Biochemist: The target is a HAD hydrolase family protein from the Bacteroidota/Chlorobiota group: MKKTLTSRLKKIKLLVSDVDGVLTDGGAYYSDNGLHLKKFNIRDGMGMVLLRKAGYKLAIVTTEKTKLVELRAQRIGVDDLAQGIVSKVEAVEELMKKYSLTWEEVAFIGDDINDLPVLKKVGFAACPADGTVINRKAAHYVTEADGGHGCVREVCDLLLSLHYKGAAITELWLRK

The starting design is a 63-residue minibinder: MTVDELIKAIKKYLGKDFKEEDVLAFEELTEDTAYIIYGDKLLKYKNGKAKEITDEEYFEEVS

The two are predicted to dock like this:
Amino acid sequence: MKKTLTSRLKKIKLLVSDVDGVLTDGGAYYSDNGLHLKKFNIRDGMGMVLLRKAGYKLAIVTTEKTKLVELRAQRIGVDDLAQGIVSKVEAVEELMKKYSLTWEEVAFIGDDINDLPVLKKVGFAACPADGTVINRKAAHYVTEADGGHGCVREVCDLLLSLHYKGAAITELWLRK
Amino acid sequence: MTVDELIKAIKKYLGKDFKEEDVLAFEELTEDTAYIIYGDKLLKYKNGKAKEITDEEYFEEVS
């Protein structure tokens, strides 16, 4: 890991994630009757639980407003959920005010152009491997994993690796 | 497994209480095992069968 990335990661206290294209692959999953489902990745959820247990603040921001995202956030134990938002920058600024954080202390994972303003402000900007060219160029870190395929877990692991190695991760998982 | 296989198993488990619109999201662990958000409940799909599980059971299994 580059020295510059490590320096940025060490300042992070809050991880903010989008939903579609980040926690999901952006795919449409339909039943024969036309019911639309989201497909989440188990490893992303586990990574976020571990990161919460390690003392990080977690937030999800999304332009959509759905019951399923509320239930997912509740089950993982994220600290904040901002749904139906117009401006992701403003949503993150509200979180920064709530927790007395600077932009340098915020990490954001975003895949598409509507994330670009916030990616340019945060201390650690990440983009999934299958995110847009513009977002990948703006990010400090492009994950090896695609959206919905562990890209959030990959960022969680970067942060966790600053503090925990090997068996210490297992002890963190067992902690309530 | 397919979305329709998940729905078939949930429908068999819940019977008359089944509401397709409550099938909100899923996570695939293997080709034969998945977890489903059904309304405010968590269900486990395995080998064509579904049952309700707790959050504690879920985290023990996926850890």
């Amino acid at each position: 890991m580059k020295k510059t990335l490590t320096s940025r990661l060490k300042k992070i206290k809050l991880l903010v994630s989008d939903v579609d294209g980040v926690l999901t692959d952006g795919g449409a999953y339909y039943s024969d009757n036309g019911l639309h489902l989201k497909k989440f990745n188990i490893r992303d959820g586990m990574g976020m639980v571990l990161l919460r247990k390690a003392g990080y603040k977690l937030a999800i921001v999304t332009t959509e407003k759905t019951k399923l995202v509320e239930l997912r956030a509740q089950r993982i134990g994220v600290d904040d959920l901002a749904q139906g938002i117009v401006s992701k920058v403003e949503a993150v600024e509200e979180l920064m005010k709530k927790y007395s954080l600077t932009w340098e202390e915020v990490a954001f994972i975003g895949d598409d152009i509507n994330d670009l303003p916030v990616l340019k402000k945060v201390g650690f900007a990440a983009c999934p491997a299958d995110g847009t060219v513009i977002n990948r160029k703006a990010a400090h870190y492009v994950t090896e994993a695609d959206g919905g395929h562990g890209c959030v877990r990959e960022v969680c692991d970067l942060l966790l690796s600053l503090h925990y190695k090997g068996a210490a991760i297992t002890e963190l998982w067992l902690r309530k | 497994m397919t979305v329709d296989e998940l729905i078939k198993a949930i429908k068999k488990y819940l019977g008359k209480d089944f509401k397709e619109e409550d099938v909100l999201a899923f996570e695939e662990l293997t080709e034969d095992t998945a977890y489903i958000i059904y309304g405010d409940k968590l269900l486990k799909y395995k080998n064509g069968k579904a049952k309700e599980i707790t959050d504690e059971e879920y985290f023990e299994e996926v850890s």

Where do they meet?

Structural biologist: The binder's first strand pairs with the target strand at Lys38 to Phe40. Its first helix and the following loop meet the target's Tyr30 to Leu37 loop, while its other strands and second helix face helical target residues, including Ile42 and Arg75. All structures and outcomes here are computed, not measured. Each mutant is compared with the reference, the best design so far.

Biochemist: Does threonine in place of the binder's Ile37 tend to improve or spoil binding?

Structural biologist: It improves predicted binding greatly. Isoleucine rests against target Leu71, whereas threonine hydrogen-bonds to target Arg75, so a small polar group seems to suit this spot. This mutant becomes the reference.

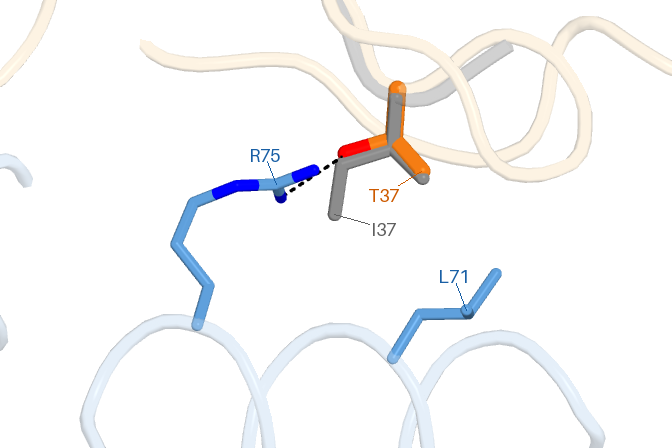
Threonine in place of Ile37 near Leu71 and Arg75, with the old side chain gray, the new one orange and target residues blue. Only one of the repeated predictions is pictured each time, with dashes for its possible hydrogen bonds; the description keeps to bonds found in a majority of the models.

Biochemist: What consequence do asparagine in place of Asp4 and tryptophan in place of Leu42 have?

Structural biologist: Predicted binding becomes stronger. In the first helix, asparagine removes a negative charge beside target Asp32 and adds a hydrogen bond to it. On the third strand, tryptophan lies against target Arg75, as leucine does. That arginine gains a hydrogen bond with the backbone of binder Lys41 but loses its salt bridge to binder Asp55. Neither change can be credited alone, and both carry forward.

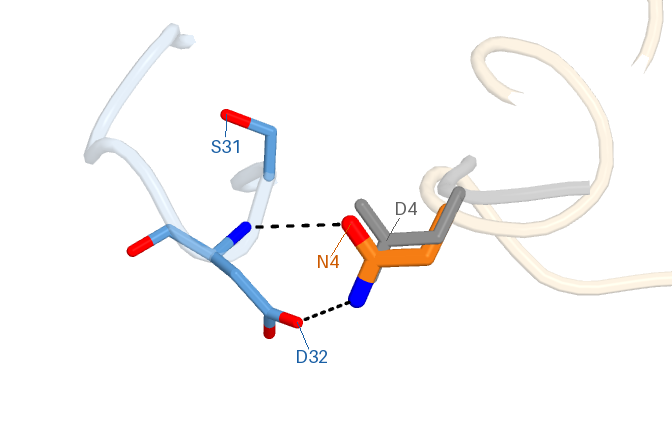
Asparagine in place of Asp4, with target Ser31 and Asp32.

Biochemist: What are alanine in place of Glu20 and leucine in place of Phe59 likely to do?

Structural biologist: Likely diminish binding. Alanine cannot make the loop glutamate's hydrogen bonds to target Ser31 and Asn33. In the second helix, leucine gives up phenylalanine's contact with target Met46 and only grazes Trp173. Either loss could matter.

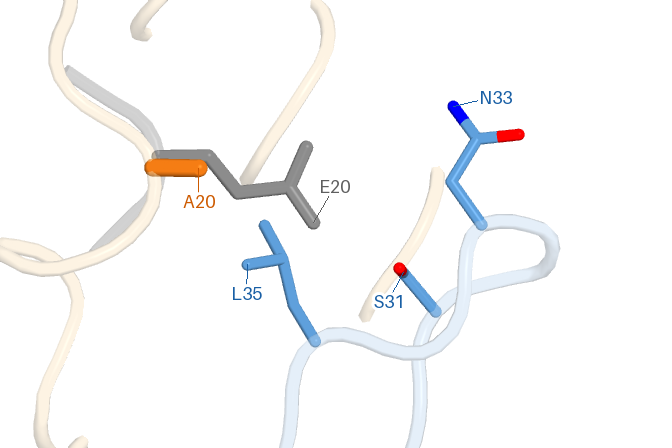
Alanine in place of Glu20, with target Ser31, Asn33 and Leu35.

Biochemist: Does glutamate in place of Leu24 bring stronger binding?

Structural biologist: No, predicted binding weakens sharply, and no reliable complex emerges. Leucine pairs its backbone with target Lys38 and leans on target Leu68, a greasy neighbor that probably disfavors a charge.

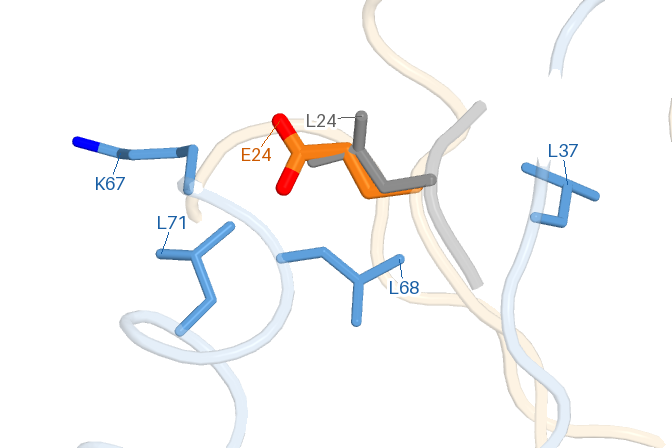
Glutamate in place of Leu24, with target Leu37, Lys67, Leu68 and Leu71.

Biochemist: Are serine in place of Val23 and leucine in place of Tyr58 tolerated without loss of affinity?

Structural biologist: No, much predicted affinity is lost. Loop residue 23 leaves target Leu37 for His36 and Leu68, and binder Glu20 loses its hydrogen bonds. Leucine in the second helix sits closer to target Ile42, but the rearranged loop may outweigh that.

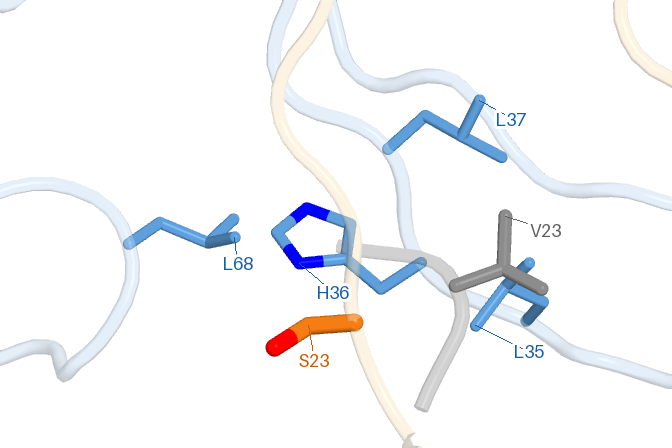
Serine in place of Val23, with target Leu35, His36, Leu37 and Leu68.

Biochemist: Does isoleucine in place of Val23 help or spoil binding?

Structural biologist: It spoils it badly in the prediction. Isoleucine still touches target Leu37, but the binder's first helix loses some contact with target Tyr30 and Asp32. Perhaps the extra bulk nudges that helix away.

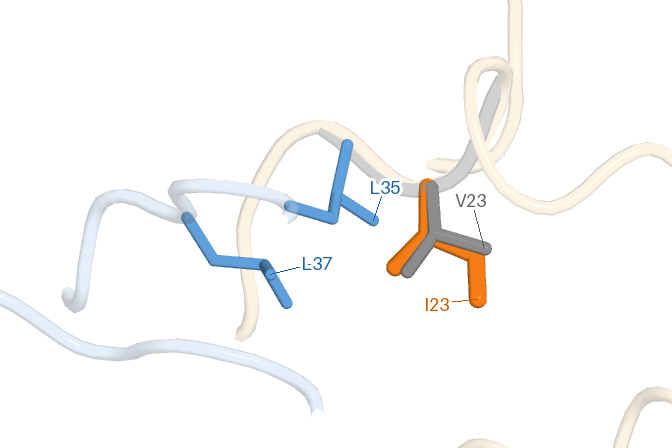
Isoleucine in place of Val23, with target Leu35 and Leu37.

Biochemist: What follows from aspartate in place of Tyr35 and glutamate in place of Phe59?

Structural biologist: Computed binding becomes much weaker, with no dependable arrangement of the chains. The original rings cover target Ile42 and Met46 respectively, and carboxylates are presumably poor partners for that nonpolar surface.

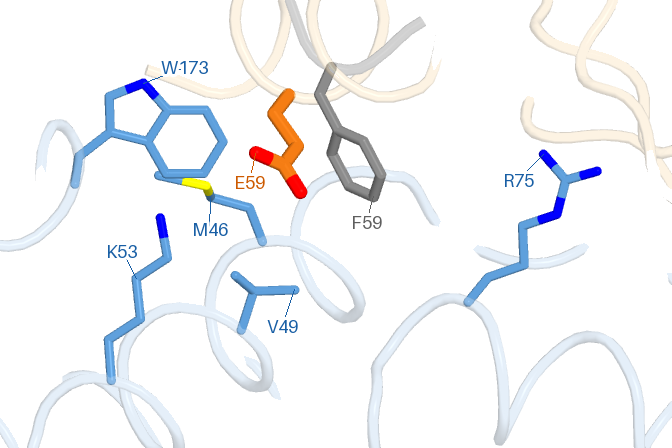
Glutamate in place of Phe59, with target Met46, Val49, Lys53, Arg75 and Trp173.

Biochemist: What's arginine in place of Phe26 likely to do?

Structural biologist: Likely diminish binding severely, leaving the binder's placement uncertain. Phenylalanine sits within the paired strand, its ring against target Tyr29, Leu37 and Lys39. Arginine would put a positive charge beside that lysine and lose the aromatic fit.

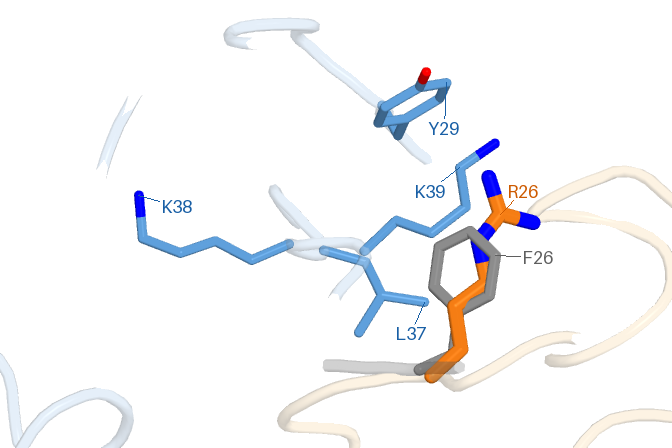
Arginine in place of Phe26, with target Tyr29, Leu37, Lys38 and Lys39.

Biochemist: Does glutamate in place of Val3 strengthen binding?

Structural biologist: No, it is expected to weaken it greatly. From the first helix, valine nestles among target Tyr29, Tyr30, Ser31 and Leu37. Glutamate keeps only Tyr29 and Leu37, suggesting that this niche prefers a compact nonpolar group.

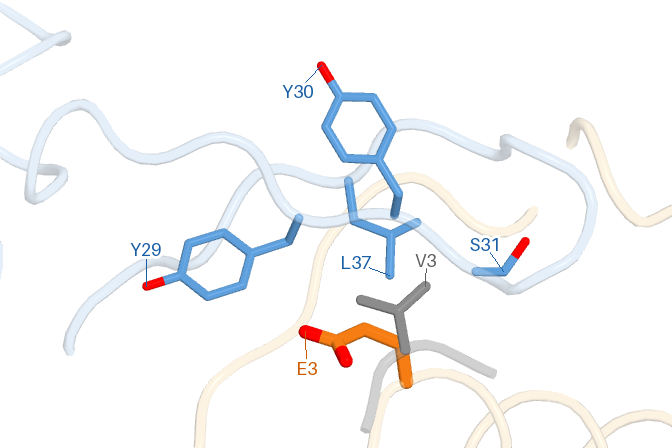
Glutamate in place of Val3, with target Tyr29, Tyr30, Ser31 and Leu37.

Biochemist: Are aspartates in place of Glu27 and Glu28 tolerated?

Structural biologist: No, predicted affinity falls steeply. The respective salt bridges to target Arg72 and Lys39 survive, but binder Leu24 loses its backbone bond to target Lys38. The shorter side chains may reach their partners at the expense of strand pairing.

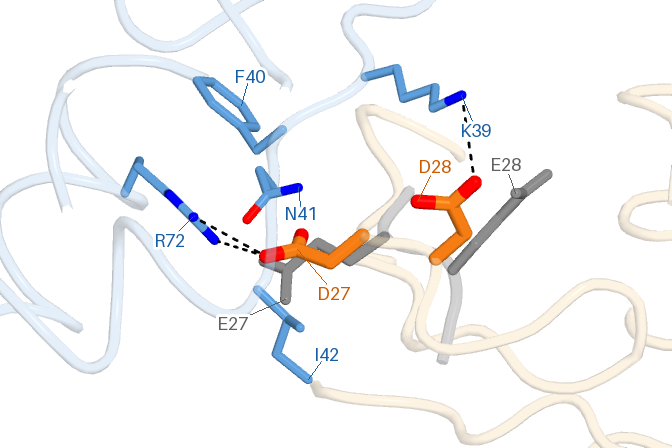
Aspartates in place of Glu27 and Glu28, with target Lys39, Phe40, Asn41, Ile42 and Arg72.

Biochemist: Does tyrosine in place of Trp42 tend to improve or spoil binding?

Structural biologist: It spoils modelled binding considerably. Either ring lies against target Arg75, though binder Phe59 now loses target Met46. The contacts don't readily explain so large a drop.

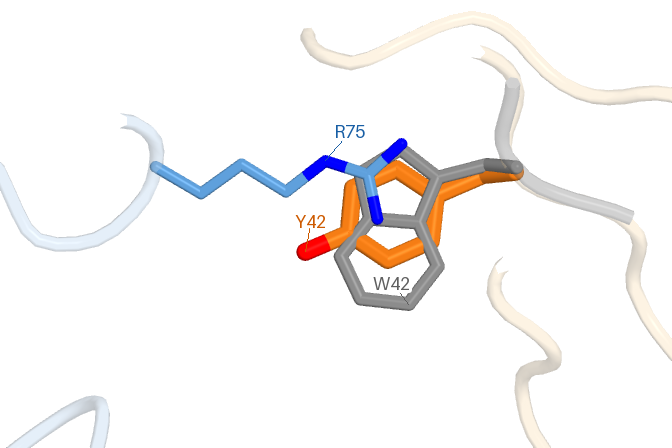
Tyrosine in place of Trp42, with target Arg75.

Biochemist: What consequence does methionine in place of Glu21 have?

Structural biologist: Essentially none on predicted binding, so the reference stays. Both side chains only brush target Leu35 from the loop, which may be why the chemistry matters little.

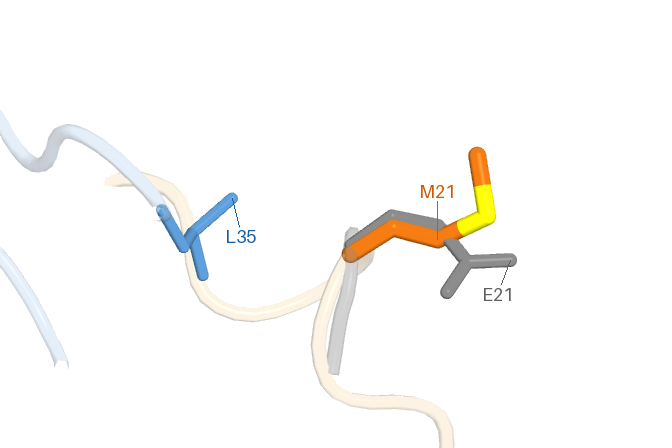
Methionine in place of Glu21, with target Leu35.

Biochemist: What are isoleucine in place of Val23 and aspartate in place of Glu27 likely to do together?

Structural biologist: Likely diminish binding greatly, and the prediction settles on no trustworthy complex. Valine's fit against target Leu37 and glutamate's reach to target Arg72 are both at stake. The isoleucine is damaging alone, so aspartate's share is unclear.

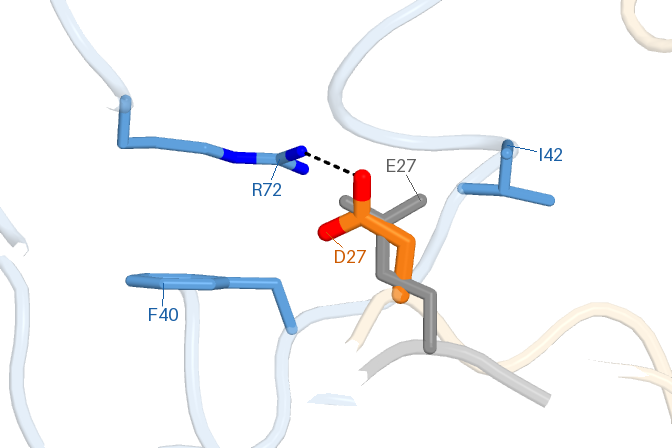
Aspartate in place of Glu27, with target Phe40, Ile42 and Arg72.

Biochemist: Do tyrosine in place of Phe26 and glutamate in place of Asp55 bring stronger binding?

Structural biologist: No, predicted binding weakens. Tyrosine preserves the strand pairing but loses contact with target Tyr29, while either acid at 55, in the second helix, scarcely reaches target Arg75. The added hydroxyl is the likelier cause, though it isn't isolated.

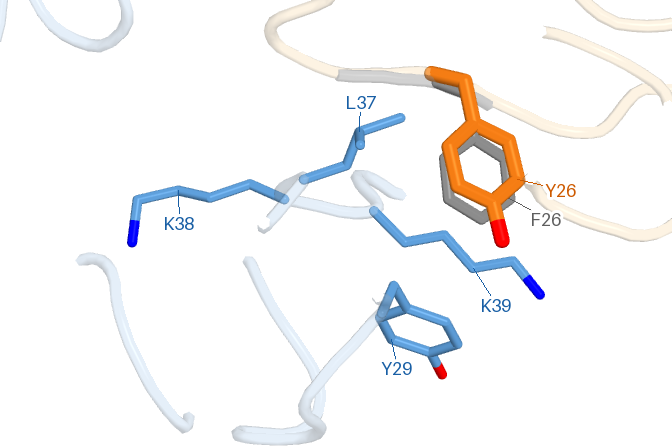
Tyrosine in place of Phe26, with target Tyr29, Leu37, Lys38 and Lys39.

Biochemist: Is tryptophan in place of Phe59 tolerated?

Structural biologist: Yes, and predicted affinity even improves. Phenylalanine rests on target Met46, while tryptophan also spreads over Gly45, Val49, Ile76 and Trp173. The larger ring appears to fill this nonpolar patch better, and this mutant becomes the reference.

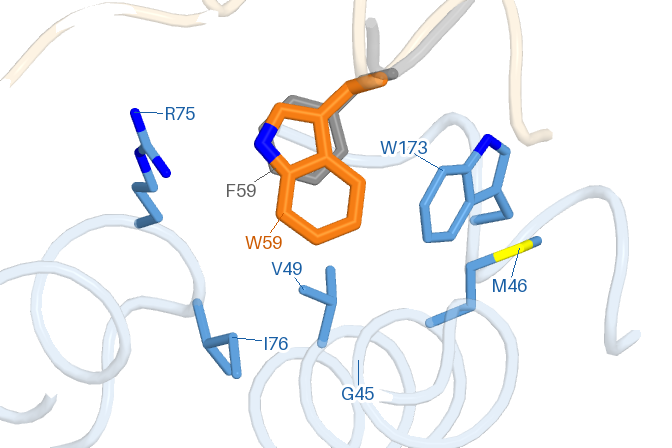
Tryptophan in place of Phe59, with target Gly45, Met46, Val49, Arg75, Ile76 and Trp173.

Biochemist: Do tyrosine in place of Asp55 and leucine in place of Val62 help or spoil binding?

Structural biologist: They spoil it badly in the prediction. Tyrosine gains contact with target Arg75 and hydrogen-bonds to its backbone, and leucine, late in the second helix, keeps valine's partners, target Ile42 and Met46. These contacts don't account for the loss.

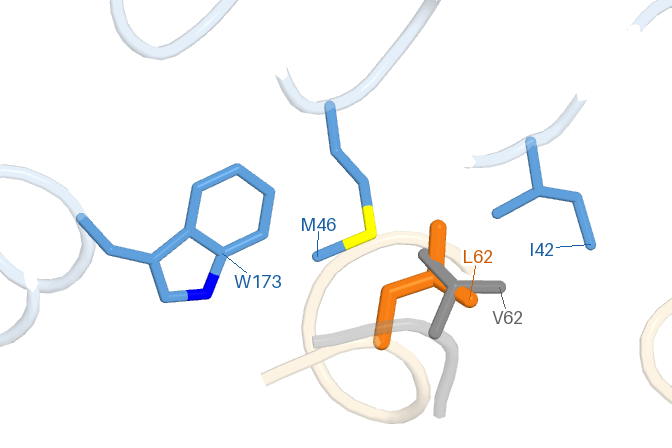
Leucine in place of Val62, with target Ile42, Met46 and Trp173.

Biochemist: What consequence does glycine in place of Glu20 have?

Structural biologist: Predicted binding becomes weaker. The hydrogen bonds to target Ser31 and Asn33 vanish, as in the alanine mutant, and Leu35 is hardly touched. With this change isolated, glutamate looks like a useful tether between the loops.

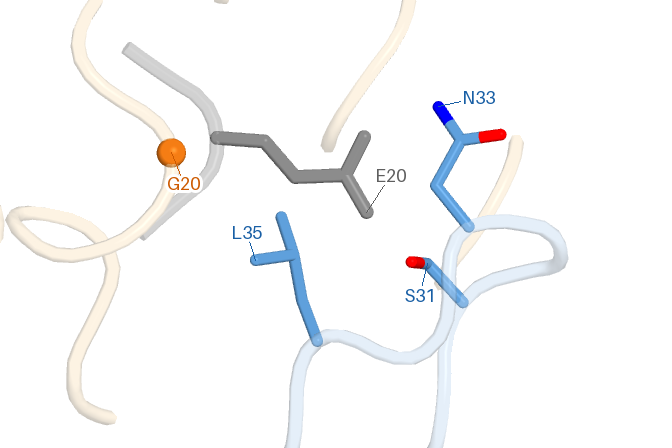
Glycine in place of Glu20, with target Ser31, Asn33 and Leu35.

Biochemist: What's histidine in place of Lys41 likely to do?

Structural biologist: Likely nothing, so lysine stays. This third-strand position hydrogen-bonds to target Arg75 through its backbone, which histidine does too.

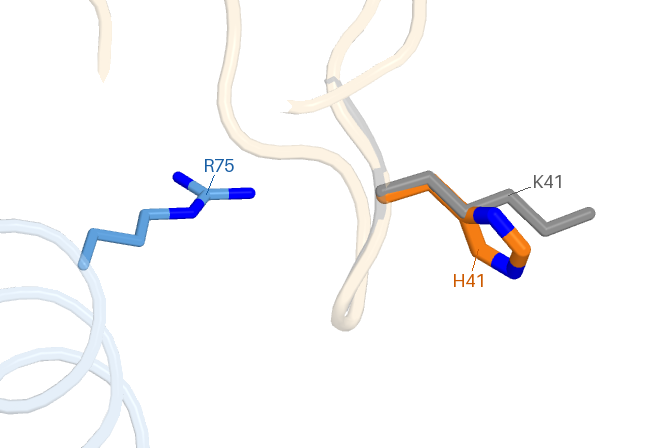
Histidine in place of Lys41, with target Arg75.

Biochemist: Do tyrosine in place of Phe26 and proline in place of Glu27 strengthen binding?

Structural biologist: No, computed binding weakens drastically, without a credible docking. Proline cannot form the salt bridge to target Arg72 and may distort the paired strand, while tyrosine again alters the ring beside target Tyr29.

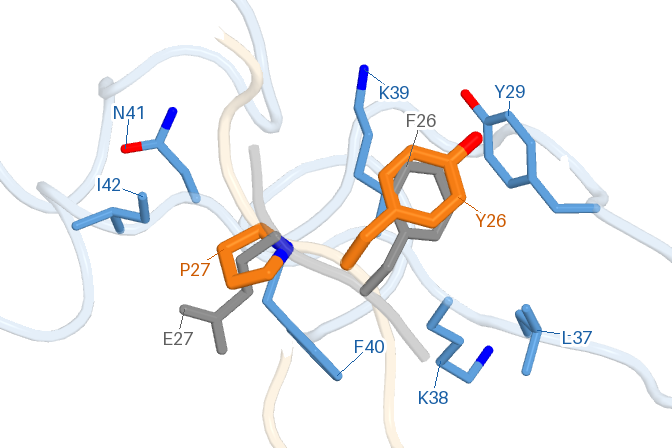
Tyrosine in place of Phe26 and proline in place of Glu27, with target Tyr29 and Leu37 through Ile42.

Biochemist: Which design is best overall?

Structural biologist: The one carrying Asn4, Thr37, Trp42 and Trp59. It has a confidently modelled interface and is predicted to bind far better than the start: MTVNELIKAIKKYLGKDFKEEDVLAFEELTEDTAYITYGDKWLKYKNGKAKEITDEEYWEEVS

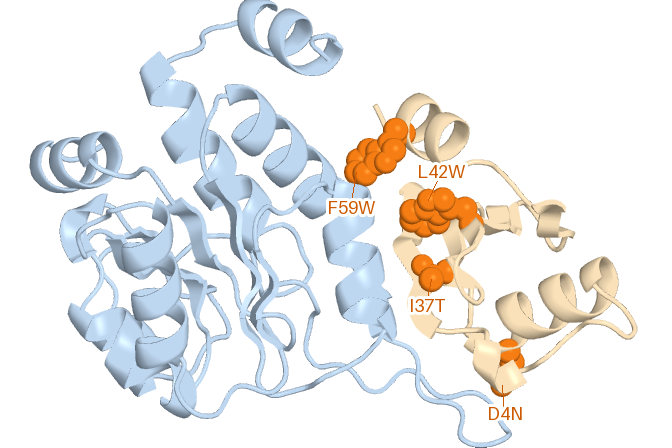
The final complex, with the target pale blue, the binder pale orange and side chains that differ from the start as orange spheres.

Biochemist: What does this target want from a binder?

Structural biologist: The predictions favor a strand paired with target Lys38 and Phe40, carrying nonpolar Leu24 and Phe26, then glutamates at 27 and 28 long enough to reach target Arg72 and Lys39. Against the target's loop, they favor compact valines at 3 and 23, a hydrogen-bonding Glu20 and probably a neutral Asn4. Target Arg75 suits a small hydrogen-bonding residue at binder position 37 and tryptophan at 42, while the patch around target Met46 suits a broad ring at 59. Binder positions 21 and 41 accept the changes tried.

The predictions disfavor charges at the nonpolar contacts, extra bulk at 23, removing the side chain at 20, and changes that disturb the strand pairing.